The target is a bacterial transporter, or possibly one domain of it: MSQFIATIKKINSIDSLNIVEFSFCNQTLKMMSLDLSKDVQIDKKVKLSVNPSNIIIAKDFFGEISLSNQLVATINSIENGELLSSVILNIENIYFESIITVDSSKRMNLQKGDKVTMLIKASNLSIEEILND

The starting binder is a 116-residue nanobody: QVQLVESGGGLVQPRGSLRLSCAASGFTPNFFRHSWYRQAPGKEREMVSTIRILIGEENYSDSVKGRFTISRDNAKNTVYLHMNSLKPEDTAVYYCNAIGTSGEPWGQGTQVTVSS

Co-folded model of the target and the binder:
């Protein structure tokens, strides 16, 4: 799991549906949740998590895509295995692991230093822990 | 901040064995990957072995494949390099490296010398 710290900035709810907005590295993230703890409150810091297989990489992509979380990142390193590649992304010295097929990594010619867009669907982002410090 | 400390280096005879350890200290929530690198005098640092934590996949450079094994003890947050059938060409400073959410720490290195 890739985990990182963010600050809750906005909560929009209708019935059980919640859209939570966070600040992370001066960028906005959105999480969609059908179950939200009462302890989730504006201005609290949280540890967010995302499955590495749900971190999508776009390189030189132009157009619109419905994924809510689109973060500029730099590729720190790539480890190509037999079937899967581990791509480490860097956003202001916070690192994320994306796991993709090795065929995709090679087809996209992903290399250390590439500037890419890290994509995360709002429903794939979750609160792992509410930080009380 | 995370610190990595290597141990287990030393002087060994050809065809001998050594086990290197890399222990993490400080707060270490999760690493994505641990690696061993080595650097012989006058040469560039080269990858020896990697282990990807989530999927457990191991990778080895061609020069050590079949002779070295990387492993991890999750309970101790320690990574090992089991080196067998050592050759004089394996003489180098061995560094452990990891990468996780908060950075890519390196150890200070441990010397391995295989007598000729």
């Amino acid at each position: 799991m890739s985990q990182f710290i963010a600050t809750i900035k906005k909560i929009n709810s209708i019935d059980s549906l919640n859209i939570v907005e966070f600040s992370f590295c001066n960028q906005t993230l959105k999480m969609m949740s059908l179950d939200l703890s009462k302890d989730v409150q504006i201005d609290k810091k949280v540890k967010l998590s995302v499955n590495p297989s749900n971190i999508i990489i776009a390189k030189d992509f132009f157009g619109e895509i419905s994924l809510s979380n689109q973060l500029v990142a730099t590729i720190n390193s790539i480890e190509n295995g037999e079937l899967l590649s581990s791509v480490i992304l860097n956003i202001e010295n916070i690192y994320f692991e994306s796991i993709i097929t090795v065929d995709s990594s090679k087809r996209m010619n992903l290399q250390k230093g590439d500037k890419v867009t890290m994509l995360i669907k709002a429903s794939n982002l979750s609160i792992e822990e509410i930080l009380n410090d | 901040q995370v610190q990595l400390v290597e141990s287990g280096g030393g002087l060994v005879q050809p065809r001998g064995s050594l086990r290197l350890s890399c222990a993490a200290s400080g707060f270490t929530p999760n690493f994505f990957r641990h690696s061993w690198y080595r650097q012989a005098p006058g040469k560039e640092r080269e990858m020896v072995s990697t282990i990807r934590i989530l999927i457990g996949e191991e990778n080895y450079s061609d020069s050590v494949k079949g002779r070295f094994t990387i492993s991890r003890d999750n309970a101790k947050n320690t990574v090992y390099l089991h080196m067998n059938s050592l050759k004089p060409e394996d003489t180098a400073v061995y560094y452990c490296n990891a990468i996780g959410t908060s950075g890519e720490p390196w150890g200070q290195g441990t010397q391995v010398t295989v007598s000729s």

The site lies mostly on strands, with hydrophobic target residues I88, Y95, F96 and I99 near polar S77 and acidic E79 and E97. Initially, the binder's CDR1 and CDR3 cover I88 and Y95, while CDR2 reaches P52, E79 and L84. Numbering is sequential along each chain, not by an antibody scheme. All structures and outcomes here are computed predictions, untested by experiment.

## Mutant 1

L54I+N59D+G100A+S102N greatly reduces predicted binding relative to the starting design, the first parent. There, binder L54 rests against target P52 and I99, and binder N59 hydrogen-bonds to target E79. The mutant cannot be placed reliably. An aspartate beside E79 could be repelled, but that mutation is not isolated.

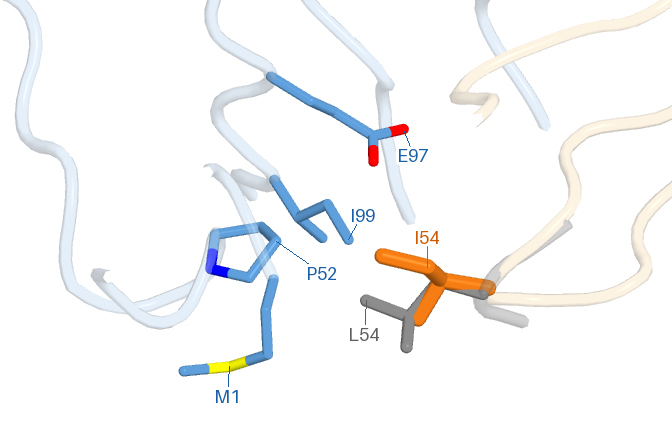
L54I near target M1, P52, E97 and I99, with the old side chain gray, the new one orange and target residues blue. Dashes in these pictures mark polar contacts in a single prediction; some don't hold up in repeat predictions, and the text doesn't count them.

## Mutant 2

P29V is expected to give a weaker binder. P29, in CDR1, has no persistent target contact, so contacts do not explain why the pose becomes uncertain. Proline may help shape this parent's loop.

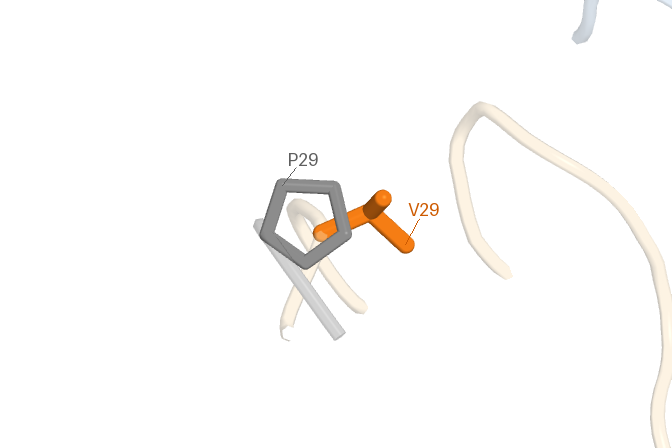
P29V, with no target residue near enough to draw.

## Mutant 3

E104Y is expected to hurt badly. It replaces the CDR3 glutamate that hydrogen-bonds to target N76, and no dependable pose emerges. The bulky ring may be unable to reproduce that polar contact.

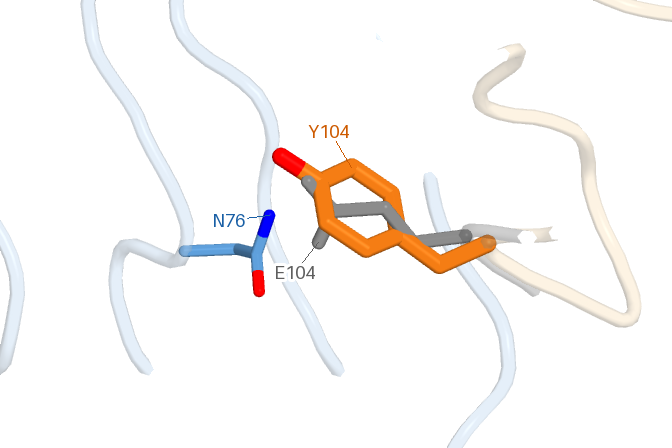
E104Y beside target N76.

## Mutant 4

With F32S+R33Y+T101S+G103T, predicted binding is sharply reduced. The parent's F32 lies against target I88, Y95, F96 and E97, and its R33 hydrogen-bonds to target S77. The mutant has no clear placement. Losing both CDR1 side chains is a plausible cause, though the CDR3 mutations may contribute.

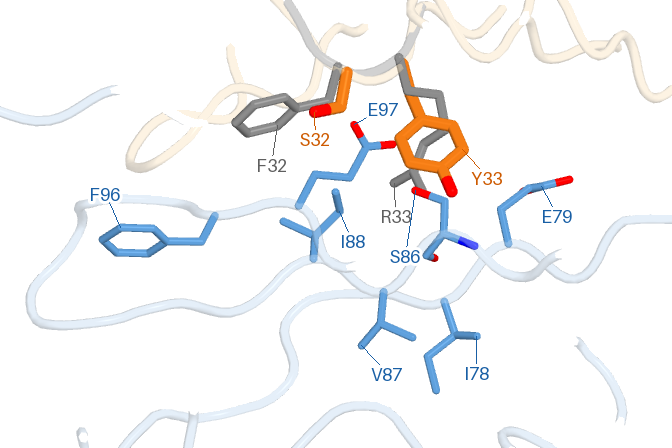
F32S+R33Y overlaid on the parent's pose, near target E79, I88, F96 and E97.

## Mutant 5

F32Y+R52H+I99R+G100F is expected to be a much weaker binder, and its pose is unresolved. Histidine may be too short to replace binder R52's hydrogen bonds to the target backbone at E79 and L84. I99R also puts a charge where the binder's isoleucine meets target I88 and Y95.

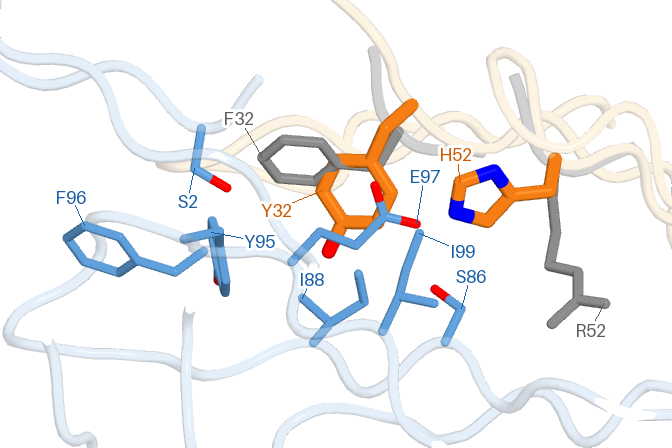
F32Y+R52H overlaid on the parent's pose, near target S86, I88, Y95 and E97.

## Mutant 6

F32D alone greatly reduces predicted binding, leaving no convincing pose. A small carboxylate presumably cannot cover target I88, Y95 and F96 as the phenyl ring does, and it may repel target E97.

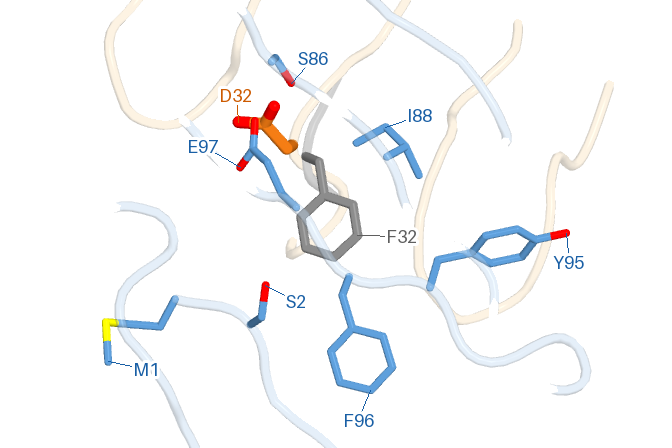
F32D overlaid on the parent's pose, near target I88, Y95, F96 and E97.

## Mutant 7

P29V+L54R+E57S+T101S greatly improves predicted binding and becomes the parent. Binder E57's hydrogen bond to the backbone of target E82 gives way to one from S57 to target E79. Binder R54 keeps leucine's contacts with target P52 and I99. Binder S101 keeps threonine's hydrogen bonds to the target backbone at Q3 and Y95 and now also nestles against Q3. V29 still makes no lasting contact.

The pose shifts: binder F32 reaches target S2, binder R33 loses its bond to target S77, and binder R52 trades its earlier hydrogen bonds for ones to target S77 and the S86 backbone. Removing an acid and adding a base may suit this acidic surface, but no single mutation can be credited.

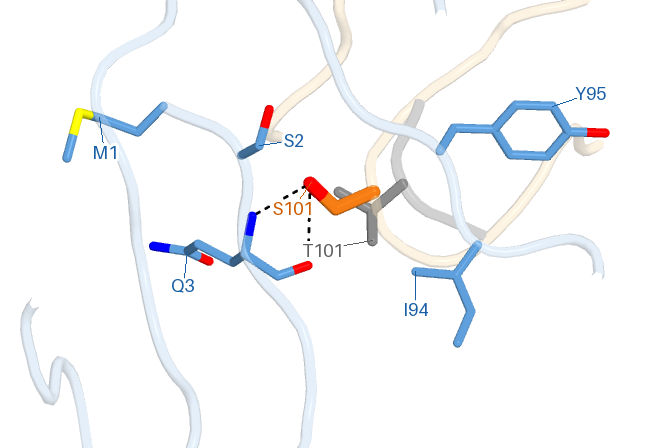
T101S near target S2, Q3 and Y95.

## Mutant 8

F32Q+N59A+S101R+G103S is expected to hurt severely. No reliable complex is modelled. Glutamine removes the ring that covers the target's hydrophobic patch, and arginine may crowd binder S101's close approach to target Q3 and Y95. The parent's N59 and G103 only graze the target.

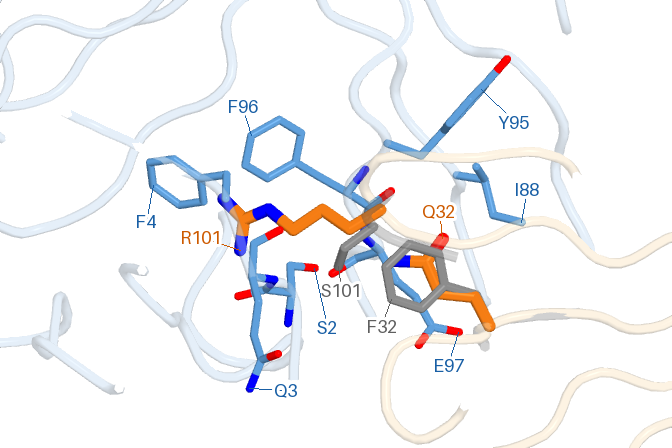
F32Q+S101R overlaid on the parent's pose, near target Q3, I88, Y95 and F96.

## Mutant 9

Predicted binding falls steeply with F32Y+I55V. Both mutations are conservative, yet the pose becomes uncertain. Tyrosine adds a hydroxyl at the hydrophobic patch, while valine shortens a side chain that touches target L84, S86 and I99. Either could disturb a close fit.

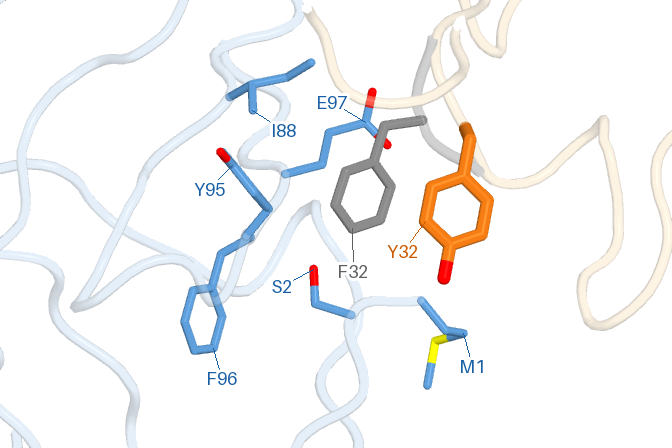
F32Y overlaid on the parent's pose, near target S2, I88, Y95 and F96.

## Mutant 10

T28G+H34Y is expected to be a stronger binder and is carried forward as the parent. Neither CDR1 position contacts the target consistently, before or after, so contacts do not explain the gain. An effect on loop shape is possible.

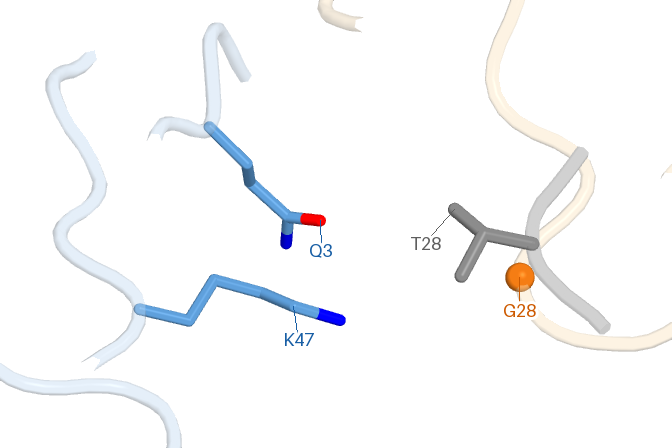
T28G with target Q3 and K47.

## Mutant 11

S57K leaves predicted binding essentially unchanged and is not kept. Serine hydrogen-bonds to target E79, whereas lysine only brushes E79 and N80, and binder I55 loses contact with target L84. The serine bond may be dispensable, or a positive charge near E79 may compensate.

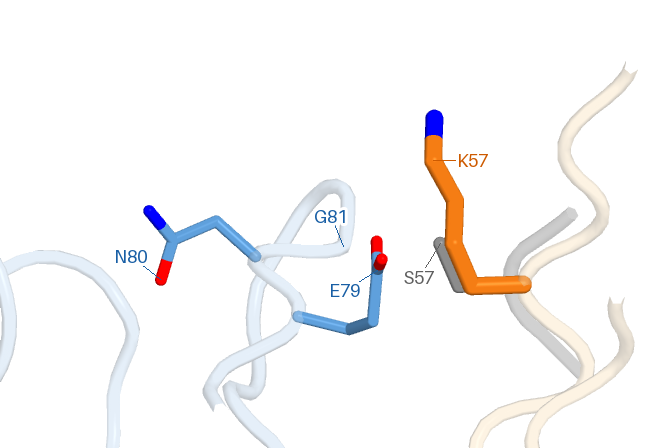
S57K near target E79, N80 and G81.

## Mutant 12

N30K+I55D strongly reduces predicted binding. The parent's N30 hydrogen-bonds to the backbone of target M1, and its I55 sits against target L84, S85, S86 and I99. Neither replacement holds a contact. In the shifted pose, binder R52 loses target S77, E79 and S86, while binder R33 regains S77. Aspartate probably suits isoleucine's largely nonpolar contact poorly, though N30K may share the blame.

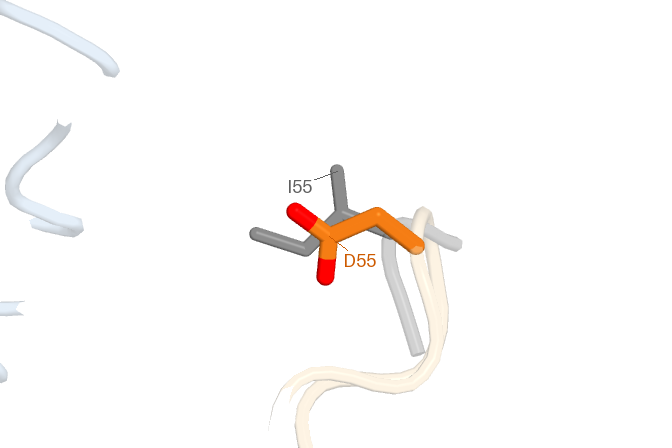
I55D with the parent overlaid on the new pose, and no target residue near enough to draw.

## Mutant 13

F32Y+N59Q is expected to bind more weakly. Binder Y32 keeps the hydrophobic patch, loses target S2 and adds a hydrogen bond to the backbone of target Y95. Binder Q59 hydrogen-bonds to target E79, which N59 hardly reaches in the parent. The added bonds may not repay the cost of taking polar groups out of water.

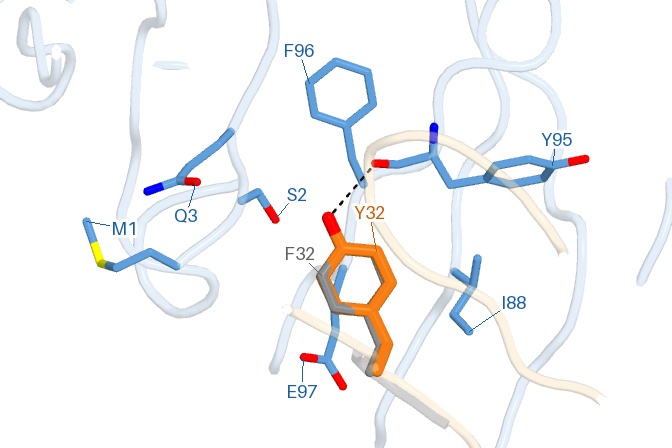
F32Y near target S2, I88, Y95, F96 and E97.

## Mutant 14

For F32D+R52V+R54G+I99T, predicted binding is heavily reduced and no trustworthy pose is found. Besides repeating F32D, the mutant removes binder R52's hydrogen bonds to target S77 and S86. It also trims the binder side chains that meet target P52 and I99 (R54) and target I88 and Y95 (binder I99).

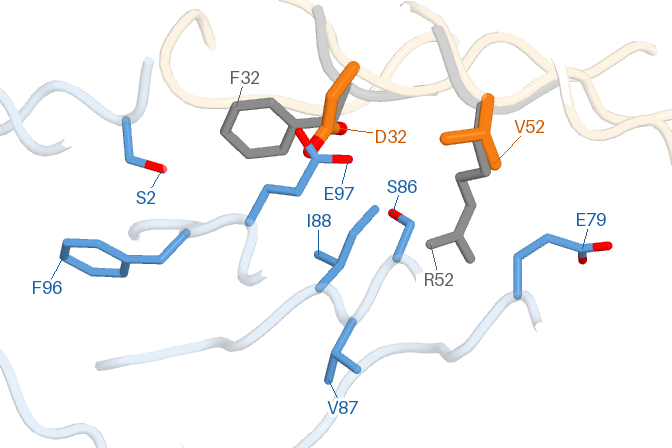
R52V+F32D overlaid on the parent's pose, near target E79, S86, I88 and F96.

## Mutant 15

F32N+S101K is expected to be a far weaker binder, with no settled placement. As in mutant 8, a polar amide replaces the ring on the hydrophobic patch, and a long cation replaces the serine beside target Q3. Their effects cannot be separated.

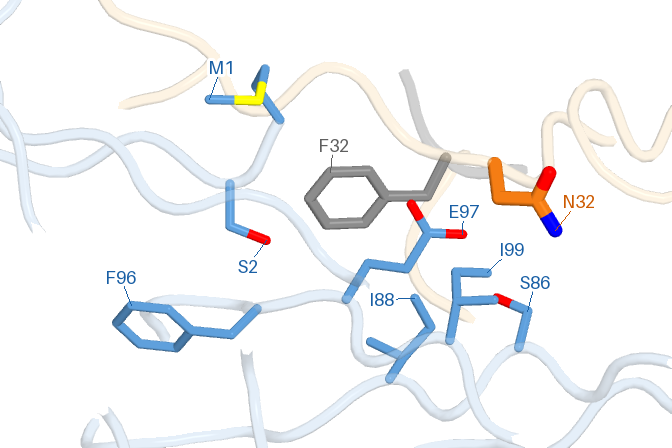
F32N near target S2, I88, F96 and E97.

## Mutant 16

R52W improves predicted binding and is kept. Arginine's hydrogen bonds to target S77 and S86 disappear, and the indole lies across target S77, I78, E79, S86 and I88. Binder R33 regains its bond to target S77, and binder R54 forms a salt bridge with target E97. Binder I55 gains target E79 but leaves L84, S85 and I99. A broad ring appears to suit this strand surface, although the rearranged neighbours may supply part of the gain.

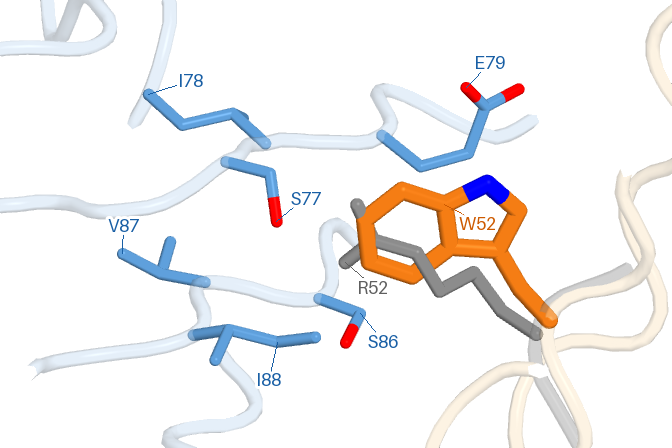
R52W against target S77, I78, E79, S86 and I88.

## The resulting design

Mutant 16 is the best design overall. It carries T28G+P29V+H34Y+R52W+L54R+E57S+T101S, has a confidently modelled interface, and is expected to bind far more strongly than the start.

Final sequence: QVQLVESGGGLVQPRGSLRLSCAASGFGVNFFRYSWYRQAPGKEREMVSTIWIRIGSENYSDSVKGRFTISRDNAKNTVYLHMNSLKPEDTAVYYCNAIGSSGEPWGQGTQVTVSS

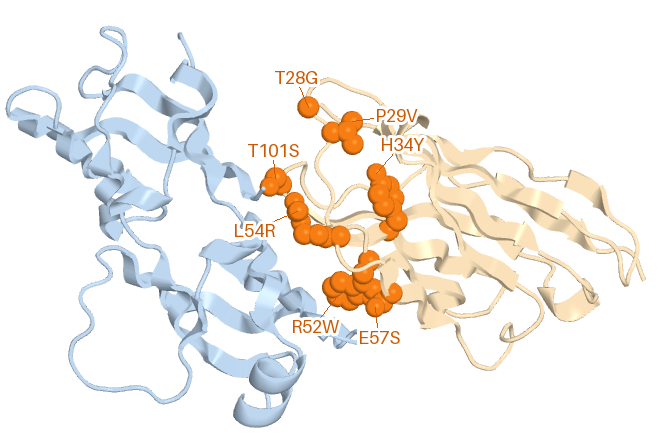
The final complex, with the target pale blue, the binder pale orange and side chains that differ from the start as orange spheres.

## What the target wants

The predictions favor an aromatic core: binder F32 on target I88, Y95 and F96, and binder W52 across target S77 to E79, S86 and I88. Binder I55 and I99 add packing alongside.

Around this core, the favored design is polar. Binder R54 pairs with target E97, R33 bonds to target S77, and N30 bonds to the backbone of target M1. Neutral S57 and N59 face target E79, with lysine tolerated at 57. In CDR3, small S101 fits against target Q3, and E104 now hydrogen-bonds to target Y95.

The clearest things to avoid are F32D and E104Y, each predicted to be very harmful alone. Every mutant that replaces F32 fares worse, even with tyrosine, although only aspartate is tried in isolation. Acids at binder 55 or 59 and long cations at 101 also look unfavorable, but appear only in combinations. Extra hydrogen bonds do not by themselves improve predicted binding, and at binder position 52 broad packing is preferred.